Biochemist: The site features a phenylalanine in a loop near the target's N terminus, beside the edge of a strand. The target is a BirA family biotin operon repressor and biotin ligase from Reichenbachiella, possibly a single domain.

Its sequence is: MHKFFAKTQFLGKKVLFLSHCHSTNDMAADLLKEKLQIEGTTIITQDQSNGRGQRGNSWESEPGKNATFSVILKPTAISAQNQFQLHLITTLAIHGALFPILGKELKIKWPNDIYYRNRKLGGILIENTLKGSRIENSIVGIGINLNQTHFSNLHATSMIDITGEELEINDIIEQILIQLEKKYLELKGGQLKTLKTQYLRRLYLFDQVGKYETGGRMFEGKIVGISPSGLLQIQENEMIHEFAFKEVAYK

The starting 68-residue minibinder is: MKSPLPINAKDYKLLSLEEKGKFLVFELKDKDGEEYTVIAPAEDSYKFIDDDGEEVEVPKDKIKEYFQ

Folding the sequences together gives this model.
Amino acid sequence: MHKFFAKTQFLGKKVLFLSHCHSTNDMAADLLKEKLQIEGTTIITQDQSNGRGQRGNSWESEPGKNATFSVILKPTAISAQNQFQLHLITTLAIHGALFPILGKELKIKWPNDIYYRNRKLGGILIENTLKGSRIENSIVGIGINLNQTHFSNLHATSMIDITGEELEINDIIEQILIQLEKKYLELKGGQLKTLKTQYLRRLYLFDQVGKYETGGRMFEGKIVGISPSGLLQIQENEMIHEFAFKEVAYK
Amino acid sequence: MKSPLPINAKDYKLLSLEEKGKFLVFELKDKDGEEYTVIAPAEDSYKFIDDDGEEVEVPKDKIKEYFQ
Repeated sequence: MHKFFAKTQFLGKKVLFLSHCHSTNDMAADLLKEKLQIEGTTIITQDQSNGRGQRGNSWESEPGKNATFSVILKPTAISAQNQFQLHLITTLAIHGALFPILGKELKIKWPNDIYYRNRKLGGILIENTLKGSRIENSIVGIGINLNQTHFSNLHATSMIDITGEELEINDIIEQILIQLEKKYLELKGGQLKTLKTQYLRRLYLFDQVGKYETGGRMFEGKIVGISPSGLLQIQENEMIHEFAFKEVAYK
Repeated sequence: MKSPLPINAKDYKLLSLEEKGKFLVFELKDKDGEEYTVIAPAEDSYKFIDDDGEEVEVPKDKIKEYFQ
């Protein structure tokens, strides 16, 4: 029997397995309504027909080829204004899981993407529910292109395109869960400063001159940081600008 | 065609099997005493992988017997 269950303390100990679903994030929401979940409950599918990306985009994947899963977290110590901390640890976890295979060309592209060189390898979608000023539940959706070789989007890539070798999907999911648990516990243990340093060092185009567009204006700038709320900080000359998602485009 | 649940019955002890809403819930324990939960959509039957790597389809009302 393959090692379906991760060697973790709590992430992936309770698993909803679906041959097919419309969205693992939506199924996670169903579990929350049914009270059939605990922190770390993981939803895995082989085939997702209506995958969702950030801000209304779609996520599509060839059945049985990719890692497509969601994790339920209950990060009640994180305030609503600090929700980006979950993006930070999740992208770090994916990076940590894939780095032994892919090496230095693996990068995090703010806010939700995993890149190899200049091509998208995967992405995340985090959907939180709030109770007052704090996060009650977080549904952490993850999609990583593993064994798929054909993409309609020419800017997409996969582990098999990069390495030439087919991967066991559940091994990759396990490594991501191990890393996510580690980063989540580090965050809860007060290690945000260290985590931010790790994140910036792995950030696509960090401290490098890049080309960007905002409101129809092209400019050159250098990514210098991420604000506490998750805004991208780009330095143009002596001015630091902050951008929310879709307020700036990489060019 | 439904995919098999990634559970070899010989690797786990079935602690309980219960329908909850739209789901069937397996409570499992491995040989090291670690407990796990598998949730699947409620169905009339489920597929498992046996020791030979072959798919075995088991009706819902025979699952407890299958894990014996």

How do they meet?

Structural biologist: All structures and outcomes here are computed, not measured. Binder Tyr12, Leu28, Tyr36 and Val38 gather around that phenylalanine, target Phe5. The binder's third strand pairs with the target's strand through the backbones of binder Thr37 and Ile39. Each candidate is compared with the reference, the best design so far.

Biochemist: Binder Tyr36 lies against target Phe5 and Lys13. Is p.Tyr36Lys positive, negative or null for affinity?

Structural biologist: Null, by prediction, so the reference stays. Lysine touches both residues, despite bringing a like charge near target Lys13. Its hydrocarbon stem may substitute for the ring.

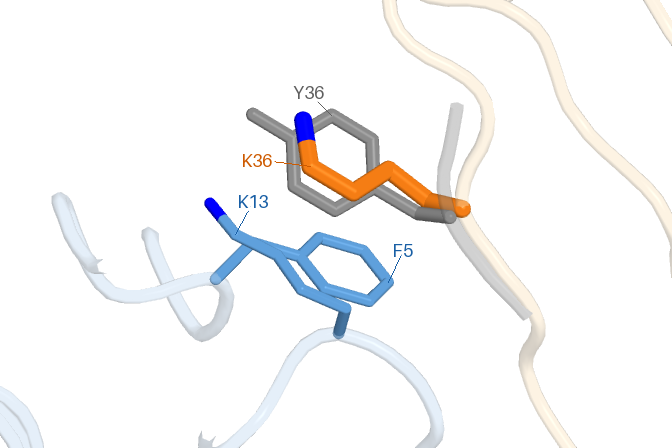
The p.Tyr36Lys mutation by target Phe5 and Lys13, with the old side chain gray, the new one orange and target residues blue. In every panel, a dashed line is a polar contact in that particular model; the description keeps to bonds found in a majority of the models.

Biochemist: Binder Lys20 rests on target Leu36. Does binding go down with p.Lys20Arg + p.Tyr36His?

Structural biologist: Yes, predicted binding falls. Arginine keeps the leucine contact, while histidine touches target Phe5 but misses Lys13. That loss may be incidental, and the two mutations can't be separated.

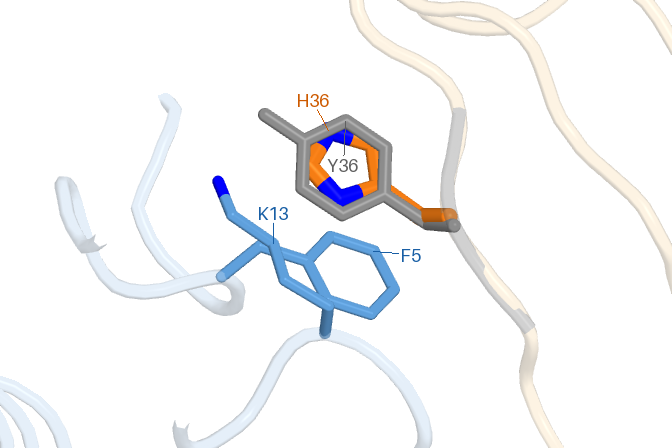
The p.Tyr36His mutation by target Phe5 and Lys13.

Biochemist: Binder Pro6 sits against target Phe4 and Phe17, while Asn8 has no lasting contact. Would p.Pro6Ile + p.Asn8Ile hurt?

Structural biologist: Yes, it's predicted to hurt. Ile6 trades the rings for a backbone hydrogen bond to target Met1, and Ile8 only grazes target His2. New contacts appear from binder Lys2 and Leu5, but binder Leu28 leaves target Phe5, and Ile39 loses its backbone bond to target Phe17. Proline's rigidity may help position this loop.

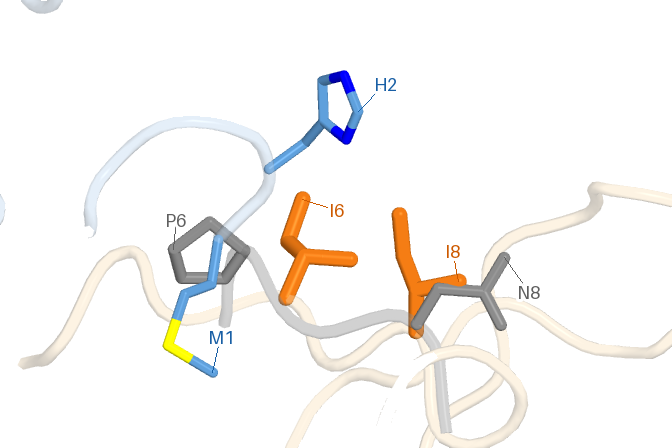
The p.Pro6Ile + p.Asn8Ile mutations by target Met1 and His2, with the old binder laid onto the new pose.

Biochemist: Binder Leu5 brushes target Phe17, and Tyr36 meets target Phe5 and Lys13. How do you rate p.Leu5Ala + p.Tyr36Trp?

Structural biologist: Strongly negative, with no reliable binding arrangement predicted. Tryptophan could crowd the site, or alanine could loosen the loop, but there are no trustworthy contacts to check.

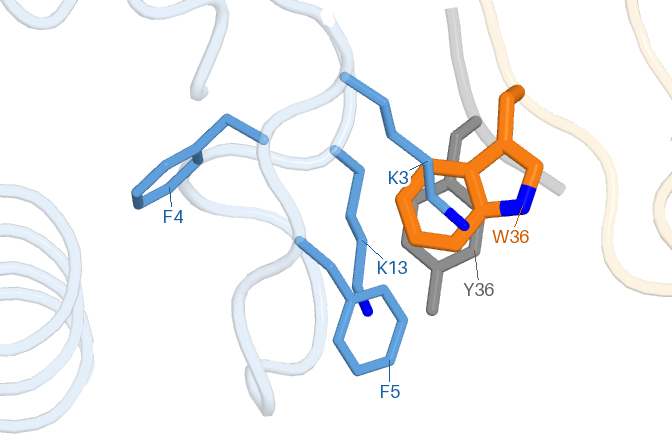
The p.Tyr36Trp mutation by target Lys3, Phe4, Phe5 and Lys13.

Biochemist: Binder Ile7 makes no stable target contact, and Gly21 just skims target Glu34. Does p.Ile7Gln + p.Gly21Ala lower binding?

Structural biologist: Yes, sharply in the prediction, and the binder's placement becomes uncertain. The old contacts don't explain it. Perhaps these residues support the binder's own shape, since glycine permits turns that alanine resists.

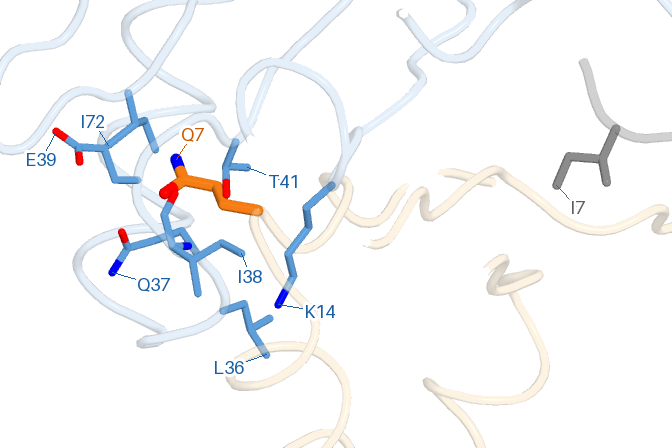
The p.Ile7Gln mutation, with the variant laid onto the earlier design's pose and target residues including Lys14, Leu36 and Ile38 drawn.

Biochemist: Binder Ile39 touches target Lys14, Leu16 and Leu31, and its backbone bonds to target Val15 and Phe17. Would p.Ile39Arg hurt?

Structural biologist: Yes, it's predicted to hurt badly, and no convincing complex emerges. A long, charged side chain probably suits neither the leucines nor the neighboring positive lysine.

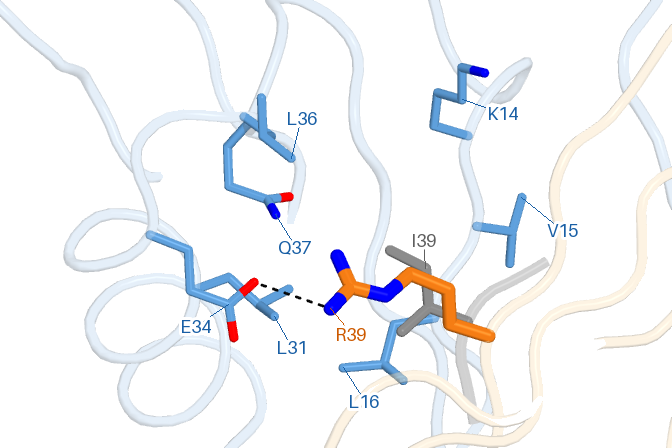
The p.Ile39Arg mutation by target Lys14, Leu16 and Leu31.

Biochemist: Binder Thr37 touches target Lys14 and pairs with the backbone of target Lys13 and Val15. Tyr36 still meets target Phe5 and Lys13. What is your rating for p.Tyr36Met + p.Thr37Val?

Structural biologist: Null, the prediction says. Valine, shaped much like threonine, preserves its contacts, so the hydroxyl seems dispensable. Methionine keeps only target Phe5. Binder Asp32 gains salt bridges to target Lys3 and Lys7, without a net benefit.

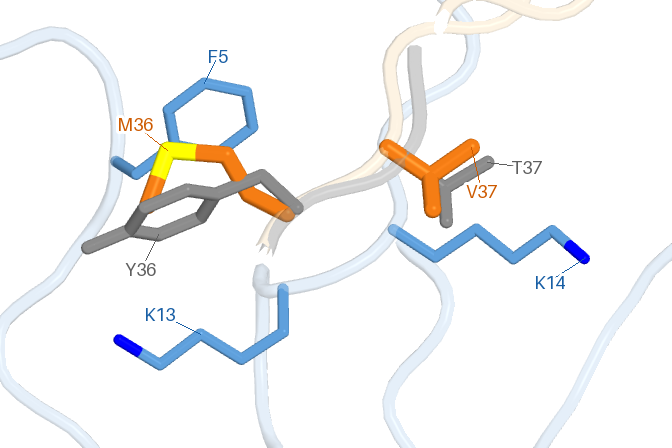
The p.Tyr36Met + p.Thr37Val mutations by target Phe5, Lys13 and Lys14.

Biochemist: Back at binder Ile39, against target Lys14, Leu16 and Leu31, does binding drop with p.Ile39Val?

Structural biologist: Yes, it is expected to drop. Valine keeps the backbone pairing and the other contacts but falls short of target Leu31, and a new salt bridge from binder Asp32 to target Lys7 doesn't compensate. Isoleucine's extra carbon probably fills this space better.

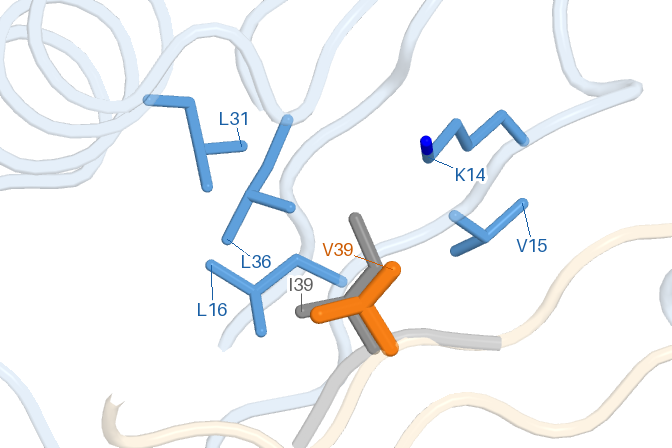
The p.Ile39Val mutation by target Lys14, Leu16 and Leu31.

Biochemist: Binder Lys22 makes glancing contact with target Glu34. Would p.Lys22Ile + p.Tyr36His, which also replaces the tyrosine on target Phe5, do harm?

Structural biologist: Yes, severe harm is predicted, with no dependable placement. Isoleucine removes a positive charge near an acidic part of the target, which could matter, but histidine has never been tested alone.

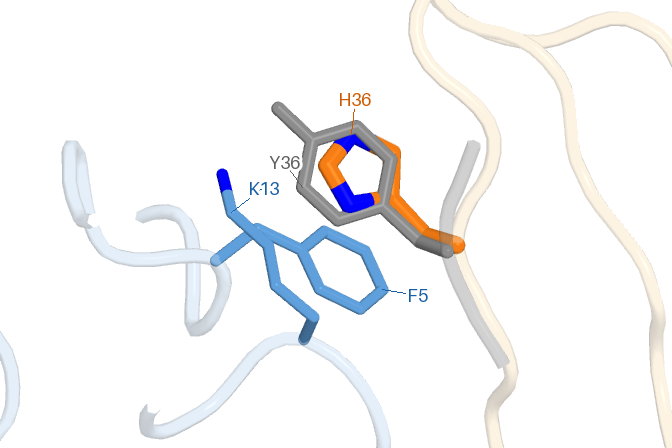
The p.Tyr36His mutation by target Phe5 and Lys13.

Biochemist: Binder Pro41 rests on target Leu18, and Tyr36 on target Phe5 and Lys13. Which way does p.Tyr36Asn + p.Pro41Leu go?

Structural biologist: It is predicted positive, and this candidate becomes the reference. Asparagine retains only target Phe5, and leucine stays on target Leu18. Leucine may offer a better hydrophobic fit and suit a strand better than proline, though neither mutation can take the credit alone.

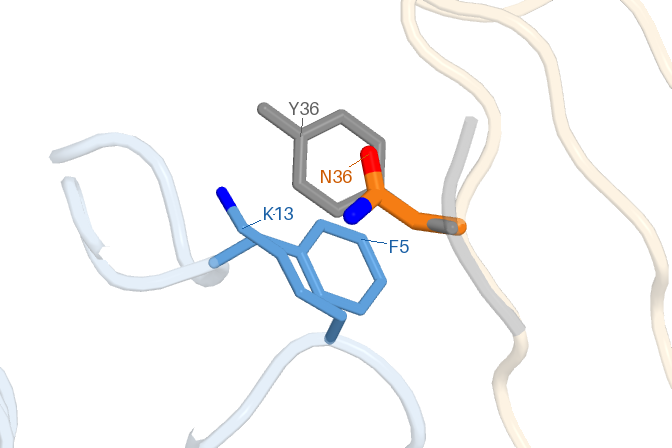
The p.Tyr36Asn mutation by target Phe5 and Lys13.

Biochemist: Binder Ser3 touched target Phe17 and Ser19 in the starting design, with a backbone hydrogen bond to the latter. Does adding p.Ser3Phe reduce binding?

Structural biologist: No, predicted binding rises, and the mutation joins the reference. Phe3 keeps its hold on target Ser19 and gives up Phe17, but reaches target Gln46, Pro63 and Gly64. The broad ring probably covers surface that serine cannot.

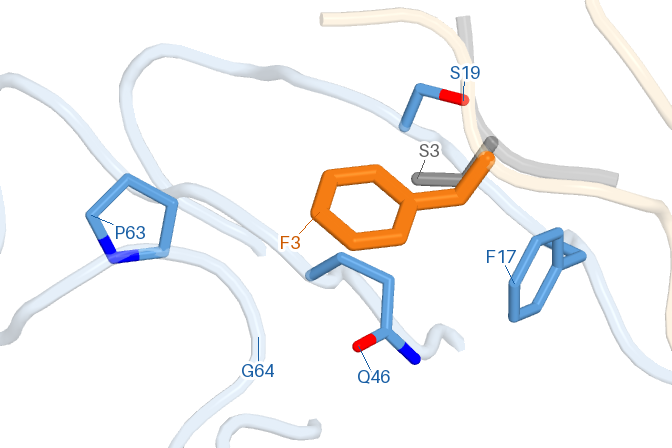
The p.Ser3Phe mutation by target Phe17, Ser19, Gln46, Pro63 and Gly64.

Biochemist: Binder Pro6 lies on target Phe4 and Phe17, and Leu41 on target Leu18. Would p.Pro6Thr + p.Leu41Arg hurt?

Structural biologist: Yes, greatly, according to the prediction. Threonine touches target His2 and Phe4 but loses Phe17. Arginine keeps target Leu18 and hydrogen bonds to the backbone of target His20. Elsewhere, binder Val38 gains target Phe4, but binder Lys22 loses a salt bridge to target Asp30, and binder Phe23 leaves target Glu34. Either mutation might be shifting the binder.

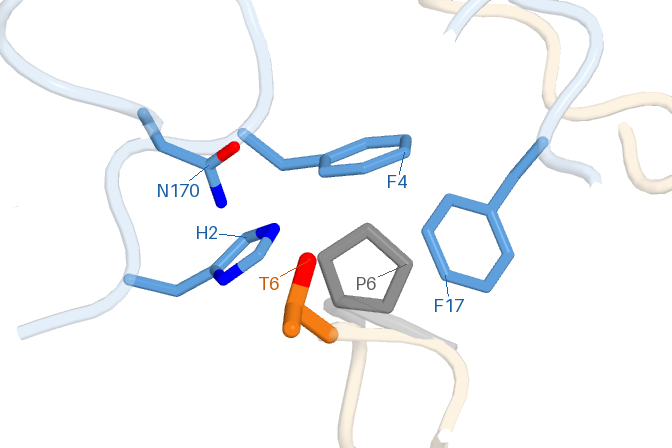
The p.Pro6Thr mutation by target His2, Phe4, Phe17 and Asn170.

Biochemist: Binder Phe3 spans target Ser19, Gln46, Pro63 and Gly64, and Leu5 now sits on target Phe17. Rate p.Phe3Ser + p.Leu5Met.

Structural biologist: Strongly negative in the model. Serine hardly reaches target Ser19, and methionine finds no lasting partner, although binder Ile7 picks up target Phe4. Removing the ring undoes an earlier gain, and methionine may add to the cost.

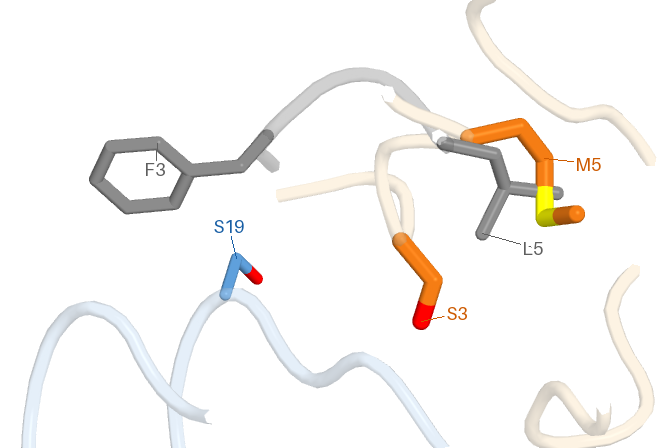
The p.Phe3Ser + p.Leu5Met mutations by target Ser19, with the old binder laid onto the new pose.

Biochemist: Binder Asn36 and Val38 both touch target Phe5. Is binding lower after p.Asn36Leu + p.Val38Arg?

Structural biologist: Yes, it's predicted to be much lower, with no credible docking. Position 36 has accepted varied side chains, so I suspect arginine's bulk and charge beside the target's ring, though this pair can't prove it.

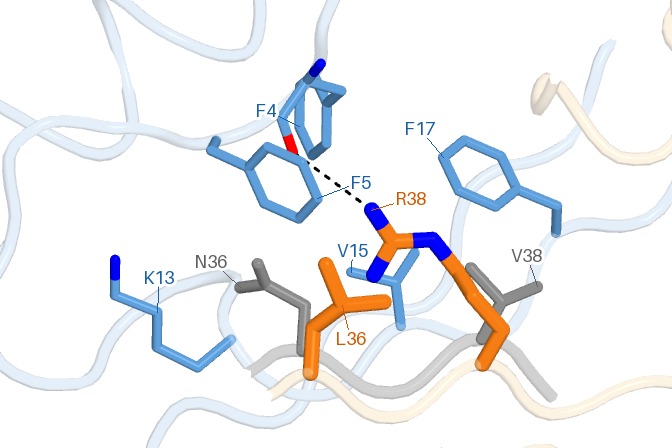
The p.Asn36Leu + p.Val38Arg mutations by target Phe4, Phe5, Lys13, Val15 and Phe17.

Biochemist: With binder Pro6 on target Phe4 and Phe17, and Asn36 on target Phe5, would p.Pro6Ser + p.Asn36Thr hurt?

Structural biologist: Yes, the predicted loss is large, and the model cannot place the binder reliably. Serine is more flexible and polar than proline, so it may suit the two rings poorly. Every candidate replacing Pro6 has fared worse, but always with a second mutation.

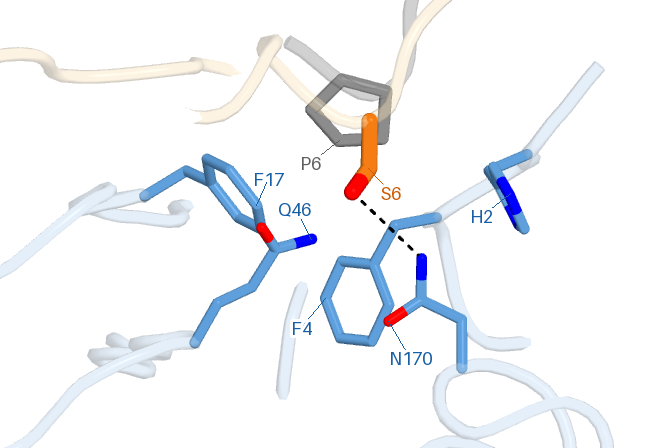
The p.Pro6Ser mutation by target His2, Phe4 and Phe17.

Biochemist: Binder Lys20 contacts target Leu36. Is p.Lys20Ile positive, negative or null?

Structural biologist: Null, as predicted binding barely moves, and the reference stays. Isoleucine touches the same leucine, suggesting that this contact needs hydrocarbon surface more than charge.

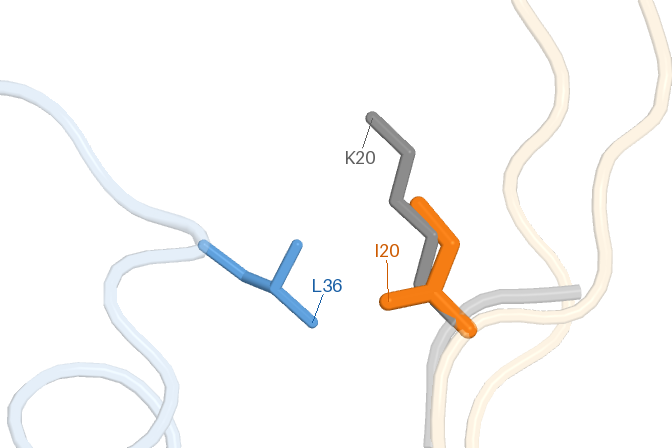
The p.Lys20Ile mutation by target Leu36.

Biochemist: Which design comes out best overall?

Structural biologist: The one carrying p.Ser3Phe + p.Tyr36Asn + p.Pro41Leu. It is predicted to bind far better than the start, with a confidently modelled interface.

Its sequence is: MKFPLPINAKDYKLLSLEEKGKFLVFELKDKDGEENTVIALAEDSYKFIDDDGEEVEVPKDKIKEYFQ

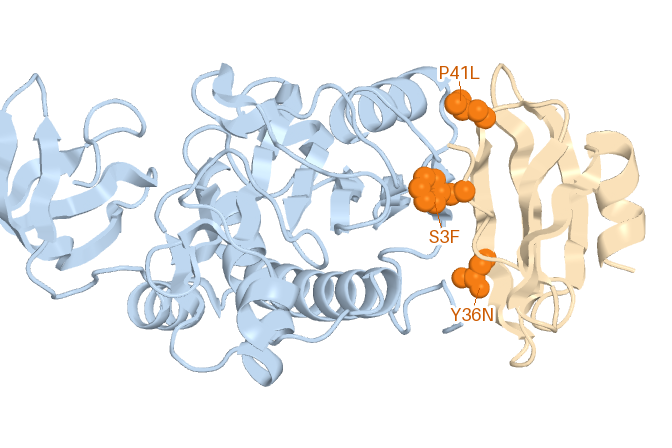
The whole final complex, with the target pale blue, the binder pale orange and side chains that differ from the start as orange spheres.

Biochemist: What does this target want from a binder?

Structural biologist: The predictions favor a strand that pairs with target Lys13, Val15 and Phe17 through binder positions 37 and 39, flanked by hydrophobic contacts. Threonine or valine serves at 37. Isoleucine is preferred at 39, although in the final model it no longer touches target Leu31, which binder Phe23 covers along with Leu16. Binder Tyr12, Leu28 and Val38 surround target Phe5, and Leu41 meets target Leu18.

In the binder's N-terminal loop, they favor an aromatic ring at 3 reaching toward target Pro63, with Leu5 and Pro6 kept against target Phe17. Binder Lys22 and Glu34 supply salt bridges to target Asp30 and Lys13, respectively, while positions 20 and 36 allow some variety.

The clearest thing to avoid is charging or shortening position 39. Arginine at 38 or 41, replacing Pro6, and altering Ile7, Gly21 or Lys22 also look risky, though that evidence comes only from paired mutations.